# Exploring a nanobody interface with a NUMOD4 domain protein

The starting design is a nanobody that rests all three CDR loops on a NUMOD4 domain-containing protein from Bacillota, with CDR3 supplying most of the contacts. All structures and binding outcomes here are computed, not measured.

Target sequence: MEVWRDIEGYEGLYQVSNLGRVRSLKKNKMIMKPFVNEEGYLRITLLKDRKKNNLRVHRLVAKAFIYNKGNKPEVNHINAIKNDNRVNNLEWVTPKENMKHANDLGLIKRRKRKVI

Starting nanobody: QVQLQESGGGLVQAGGSLRLSCAASGGTSRIFTVAWFRQAPGKAREFAAGINWIADRTDYEDSVKGRFTISRDNAKNTMYLQMNSLKPEDTAVYYCAASEYVLQGDFSDEDEYDYWGKGTQVTVSS

The predicted pose of the binder on its target:
Amino acid sequence: MEVWRDIEGYEGLYQVSNLGRVRSLKKNKMIMKPFVNEEGYLRITLLKDRKKNNLRVHRLVAKAFIYNKGNKPEVNHINAIKNDNRVNNLEWVTPKENMKHANDLGLIKRRKRKVI
Amino acid sequence: QVQLQESGGGLVQAGGSLRLSCAASGGTSRIFTVAWFRQAPGKAREFAAGINWIADRTDYEDSVKGRFTISRDNAKNTMYLQMNSLKPEDTAVYYCAASEYVLQGDFSDEDEYDYWGKGTQVTVSS
Repeated sequence: MEVWRDIEGYEGLYQVSNLGRVRSLKKNKMIMKPFVNEEGYLRITLLKDRKKNNLRVHRLVAKAFIYNKGNKPEVNHINAIKNDNRVNNLEWVTPKENMKHANDLGLIKRRKRKVI
Repeated sequence: QVQLQESGGGLVQAGGSLRLSCAASGGTSRIFTVAWFRQAPGKAREFAAGINWIADRTDYEDSVKGRFTISRDNAKNTMYLQMNSLKPEDTAVYYCAASEYVLQGDFSDEDEYDYWGKGTQVTVSS
């Protein structure tokens, strides 16, 4: 089941889904195509008031759907697959928790770039 | 805004079954986690069962696991608690609770729920 919520600051303009998709309400709910940055994260460019803003899709999903108990600064991909932005694969973490997760998965030898 | 209404409580013999319902109204597209809590006479309210709507995760308190099943009907905006093999220890007021978010931890923290029903009495006679 795919559900959609307004993206904070873009109410009436753009929405994000629990499956990691972004849609434009201006364009008849057209699904937008994100791009992959050098670090493997999906990003999307949103337009409001003639200003473009480049945002991280995994953070949009987490902000819309996941309760951030403790107001933690980072969003982690639980399976370490950076383009899997389904809500089931995301969690709010501190930098310490993020490093512990990477260590538990054996990723510390090549440190993961932390993305907020 | 969101309102929760429990139903289906009542008096039942030990070993019997009941099905509780929690009907949601008033902005229900915002509800992503729903749970049942219960409070036996003279005891603190405790978690019984919970479900994330969009994360496909359920959880149960150990004493009800295998006997209680939480489910939902999206078309009716209704959550159900099927209670089988009921015991006198299951006697309590059962409360439906809902959150606008997917809960990241366990479901037992009452402070994470935004909306509460009034409760429905379940009485299991020996």

Residues are numbered sequentially along each chain, not by an antibody scheme. In CDR3, Y101 lies against target F65, I66 and Y67, while V102 forms backbone-to-backbone hydrogen bonds with F65 and Y67. Binder Q104 touches target E91 and hydrogen bonds to the backbone of W92. Binder D109 and E112 form salt bridges with target K69, and E112 also rests on Y67.

The backbones of binder R30 and E100 hydrogen bond to target R5. F32 in CDR1 meets target V3, R5 and F65, and I54 in CDR2 sits against target V3, N18, F65 and V87. This design is the first baseline, and each replacement is made on the baseline of the moment.

## Design 1: V102->P

Q: What happens when proline replaces V102 in CDR3?

A: The design ranks far lower and is set aside. Valine's backbone pairs with target F65 and Y67, whereas the proline variant cannot be placed on the target reliably. Proline lacks an amide hydrogen and restricts backbone shape, so it probably disrupts this pairing.

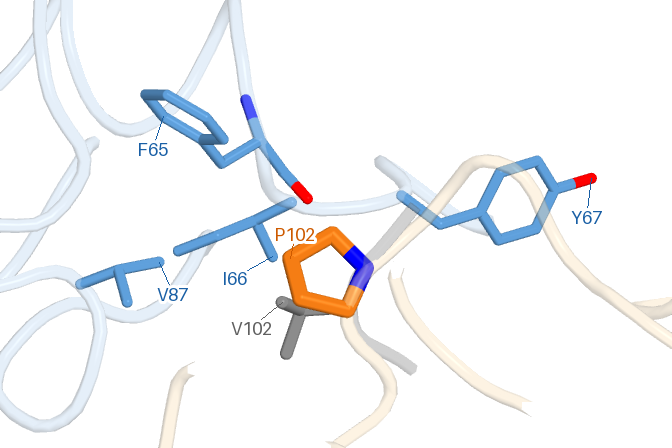
V102->P laid onto the earlier design's pose near target F65, I66 and Y67, with the old side chain gray, the new one orange and target residues blue. These views use one predicted model apiece and draw its polar contacts as dashes; the text counts only contacts that most of the models share.

## Design 2: Y101->D

Q: How does aspartate fare in place of the CDR3 tyrosine?

A: Predicted binding is reduced, so the baseline stays. Tyrosine covers target F65, I66 and Y67, and of these aspartate retains only Y67. It gains a salt bridge with target R5, and binder V102 now leans on F65, but these gains apparently cannot make up for losing a broad ring over a largely hydrophobic patch.

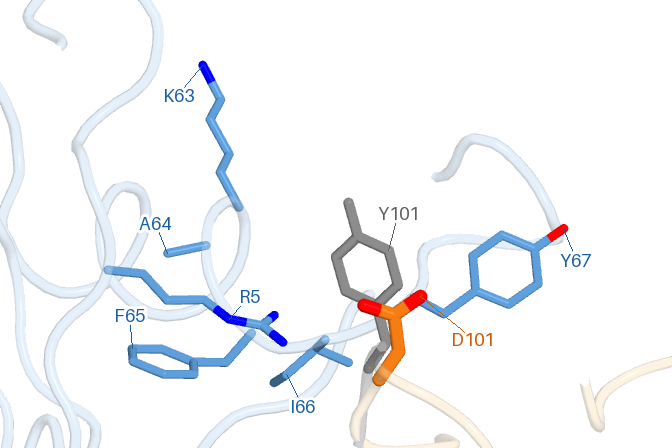
Y101->D with target R5, F65, I66 and Y67.

## Design 3: Y101->W

Q: What does tryptophan do at the same position?

A: This design is predicted to bind better and becomes the baseline. Tryptophan meets the same target residues as tyrosine, F65, I66 and Y67, and binder V102 gains a contact with F65. That extra contact also appears with aspartate, so the likelier explanation is that the larger ring covers the patch more fully.

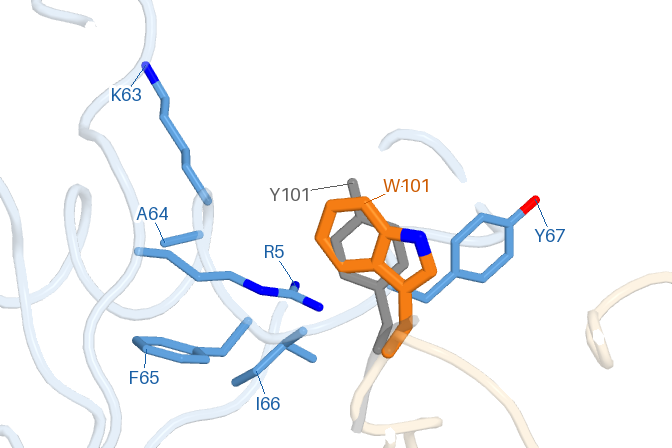
Y101->W with target A64, F65, I66 and Y67.

## Design 4: Q104->I

Q: What follows from putting isoleucine at position 104 of CDR3?

A: The predicted effect is strongly negative, and glutamine stays. In the baseline, Q104 lies against target E91 and W92 and hydrogen bonds to the W92 backbone. Isoleucine touches target I66 instead, and binder E112 loses its packing against K69. A hydrocarbon side chain cannot supply the hydrogen bond, which may account for much of the drop.

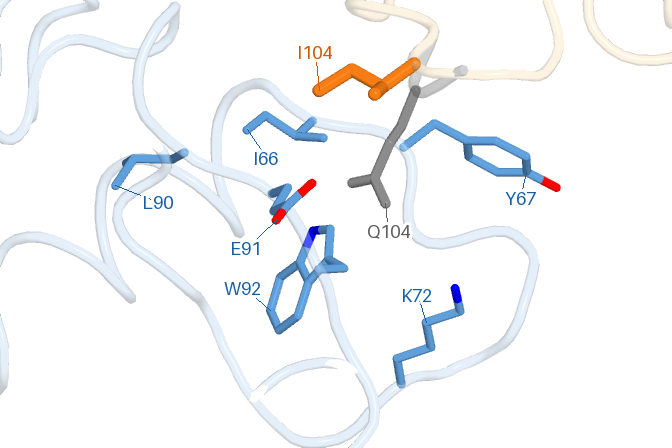
Q104->I with target I66, E91 and W92.

## Design 5: R57->N

Q: How does the design respond to asparagine in place of R57 in CDR2?

A: It ranks lower, so arginine is kept. R57 in the baseline hydrogen bonds to the backbone of target N88, while asparagine finds no lasting contact, presumably because it is too short. Elsewhere, binder Q104 loses its packing on target W92, and binder E112 loses both its packing and its salt bridge with K69. The cost may therefore extend beyond the local bond.

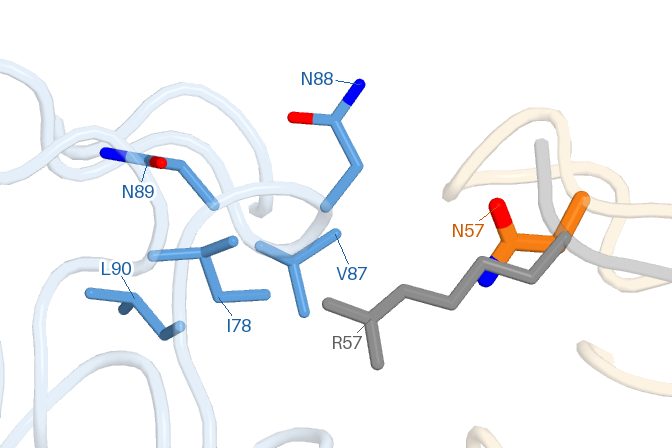
R57->N with target V87, N88 and N89.

## Design 6: I54->V

Q: What is the effect of trimming I54 in CDR2 to valine?

A: Predicted binding is essentially unchanged, and the baseline stays. Isoleucine rests against target N18, F65 and V87, while valine, one carbon smaller, only grazes V87 and N88. The full set of isoleucine contacts seems dispensable, at least with this hydrophobic substitute.

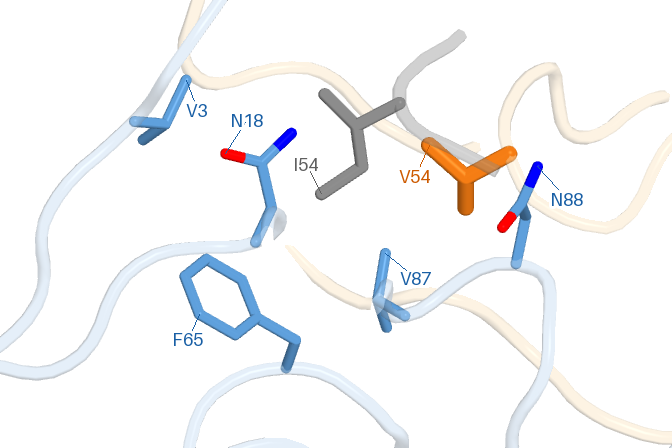
I54->V with target N18, F65, V87 and N88.

## Design 7: D109->G

Q: What happens when D109 in CDR3 becomes glycine?

A: The design ranks about level with the baseline and is not adopted. The salt bridge with target K69 disappears, and glycine makes no persistent contact. Surface salt bridges often contribute little because water competes for both charges, and binder E112 offers K69 another partner.

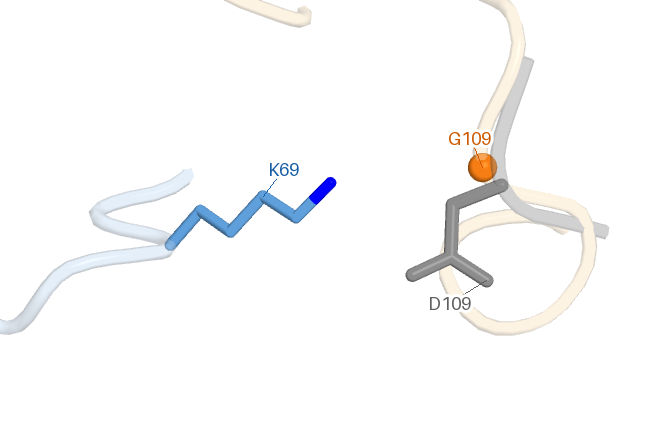
D109->G with target K69.

## Design 8: Q104->L

Q: How does leucine compare with glutamine at position 104?

A: It is predicted to bind far worse, so Q104 remains. Like isoleucine, leucine touches target I66 and gives up E91, W92 and the backbone hydrogen bond. Binder I54 also loses contact with target V87, and binder E112 its packing on K69. Two differently shaped hydrophobic residues fare alike, which suggests that glutamine's polar amide is what this site needs.

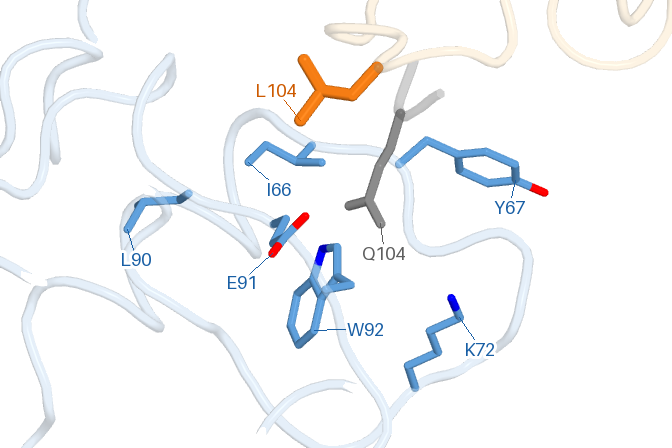
Q104->L with target I66, E91 and W92.

## Design 9: I54->L

Q: What comes of exchanging I54 for its isomer, leucine?

A: The predicted effect is neutral, and isoleucine stays. Leucine keeps target N18 and F65 but loses V87, and binder V102 no longer leans on F65. Together with valine, this suggests that the position tolerates several aliphatic shapes.

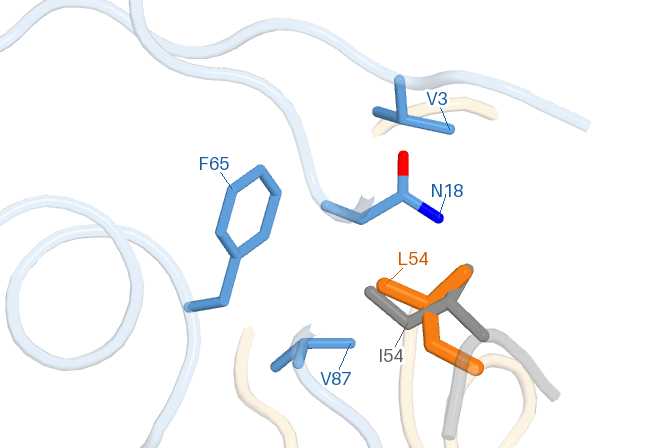
I54->L with target V3, N18, F65 and V87.

## Design 10: D109->Y

Q: What does a tyrosine ring do at position 109?

A: Predicted binding is about the same, leaving the baseline as it is. Aspartate's salt bridge with target K69 is lost, and the ring finds no stable partner. With glycine and tyrosine both tolerated, this side chain appears to contribute little.

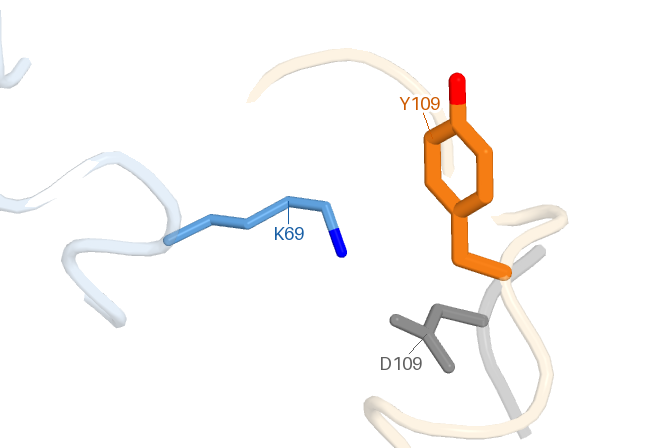
D109->Y with target K69.

## Design 11: R30->L

Q: How does leucine fare in place of R30 in CDR1?

A: The ranking hardly moves, and R30 is retained. Both residues only brush target R5. The hydrogen bond seen here in the starting design uses the binder's backbone, which may explain why the side chain's charge matters so little.

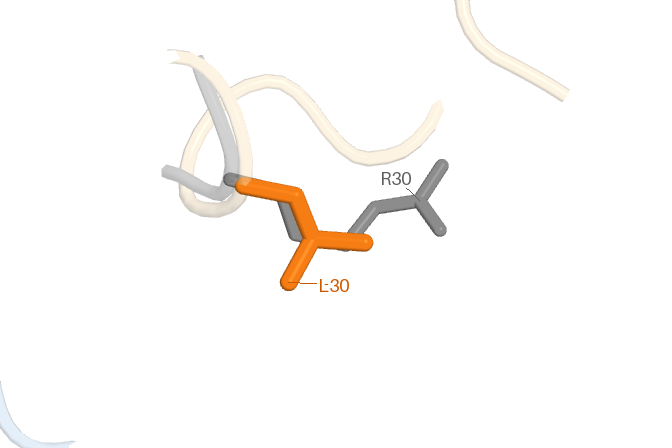
R30->L, with no target residue close enough to be drawn.

## Design 12: F32->L

Q: What happens when leucine replaces the CDR1 phenylalanine?

A: Predicted binding is improved, and L32 joins W101 in the baseline. Phenylalanine contacts target V3, R5 and F65, whereas leucine contacts only R5. Binder E112 also loses its packing on K69. The contacts do not explain the gain, though a smaller side chain might be easier to accommodate here.

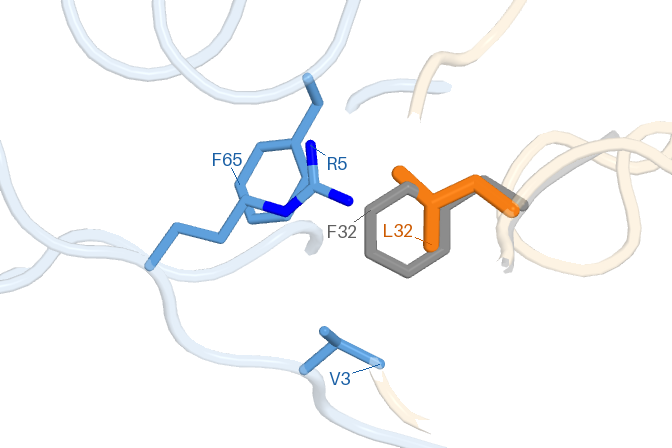
F32->L with target V3, R5 and F65.

## Design 13: I54->T

Q: What is the result of threonine at position 54?

A: The design is predicted to bind worse and is not kept. Isoleucine's packing against target N18, F65 and V87 gives way to glancing contacts with V3, N18 and V87, although binder L32 now reaches F65. Similarly sized valine is tolerated on the earlier baseline, so the likely problem is a polar hydroxyl beside a mostly hydrophobic surface. The intervening change at position 32 could also play a part.

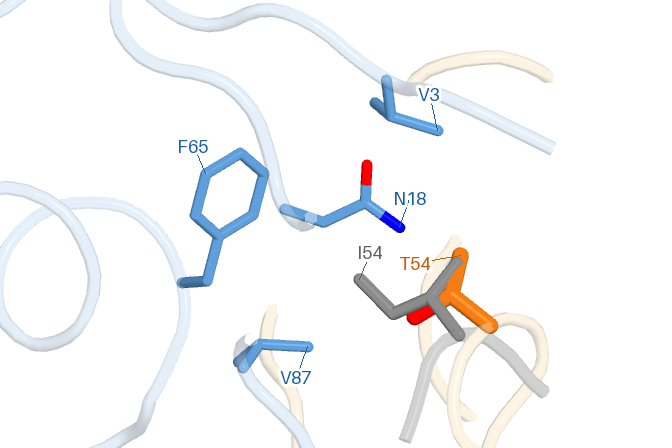
I54->T with target V3, N18, F65 and V87.

## Design 14: E112->D

Q: What does shortening E112 in CDR3 to aspartate do?

A: The design ranks higher and becomes the baseline. Aspartate preserves glutamate's contact with target Y67 and its salt bridge with K69, and also packs against that lysine. The shorter, less flexible side chain may hold the same charge in a snugger arrangement.

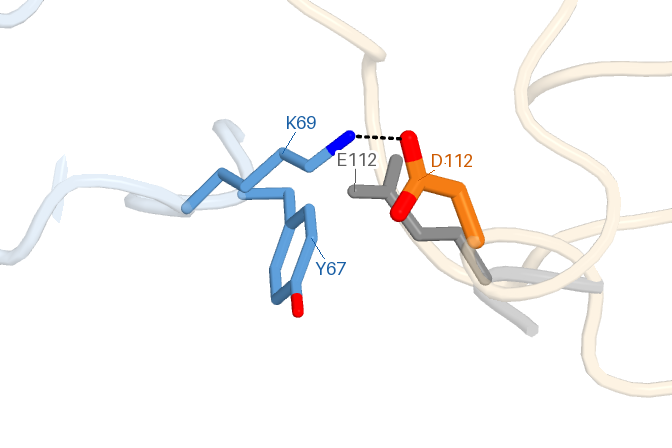
E112->D with target Y67 and K69.

## Design 15: W53->F

Q: How does phenylalanine compare with W53 in CDR2?

A: Predicted binding is effectively unchanged, so tryptophan stays. W53 only skims target M1, and phenylalanine has no consistent contact. The position appears too peripheral for this difference in ring size to matter.

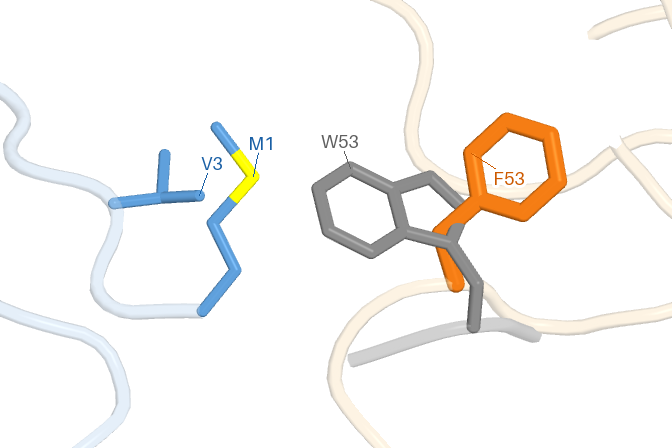
W53->F with target M1 and V3.

## The final design and what the target wants

The best design carries Y101->W, F32->L and E112->D. It ranks far higher than the starting nanobody, and its interface is predicted with confidence.

Final nanobody: QVQLQESGGGLVQAGGSLRLSCAASGGTSRILTVAWFRQAPGKAREFAAGINWIADRTDYEDSVKGRFTISRDNAKNTMYLQMNSLKPEDTAVYYCAASEWVLQGDFSDEDDYDYWGKGTQVTVSS

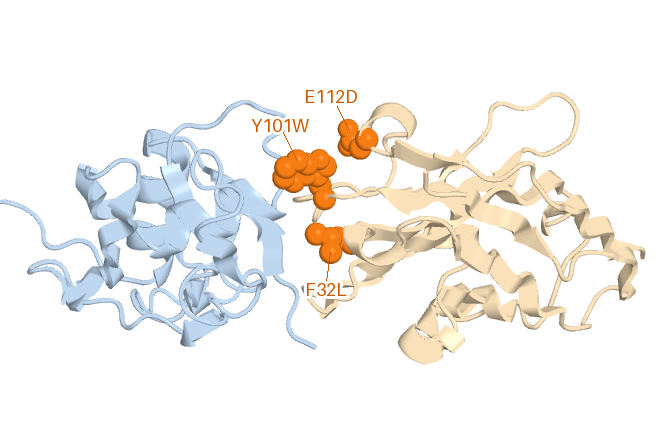
The final complex, with the target pale blue, the binder pale orange and the changed side chains L32, W101 and D112 as orange spheres.

The predictions favor an interface built around CDR3. Binder position 101 prefers a large aromatic ring, with tryptophan spanning target A64 through Y67 in the final model. Position 102 needs a backbone able to pair with target F65 and Y67, and position 104 favors glutamine bonded to the backbone of target W92. At 112, aspartate suits target Y67 and K69 better than glutamate does.

In the binder's other loops, the predictions favor leucine over phenylalanine at 32, an aliphatic residue at 54 and arginine over asparagine at 57. Positions 30, 53 and 109 are indifferent to the replacements tried. The choices to avoid most are proline at 102 and isoleucine or leucine at 104, followed by aspartate at 101, threonine at 54 and asparagine at 57.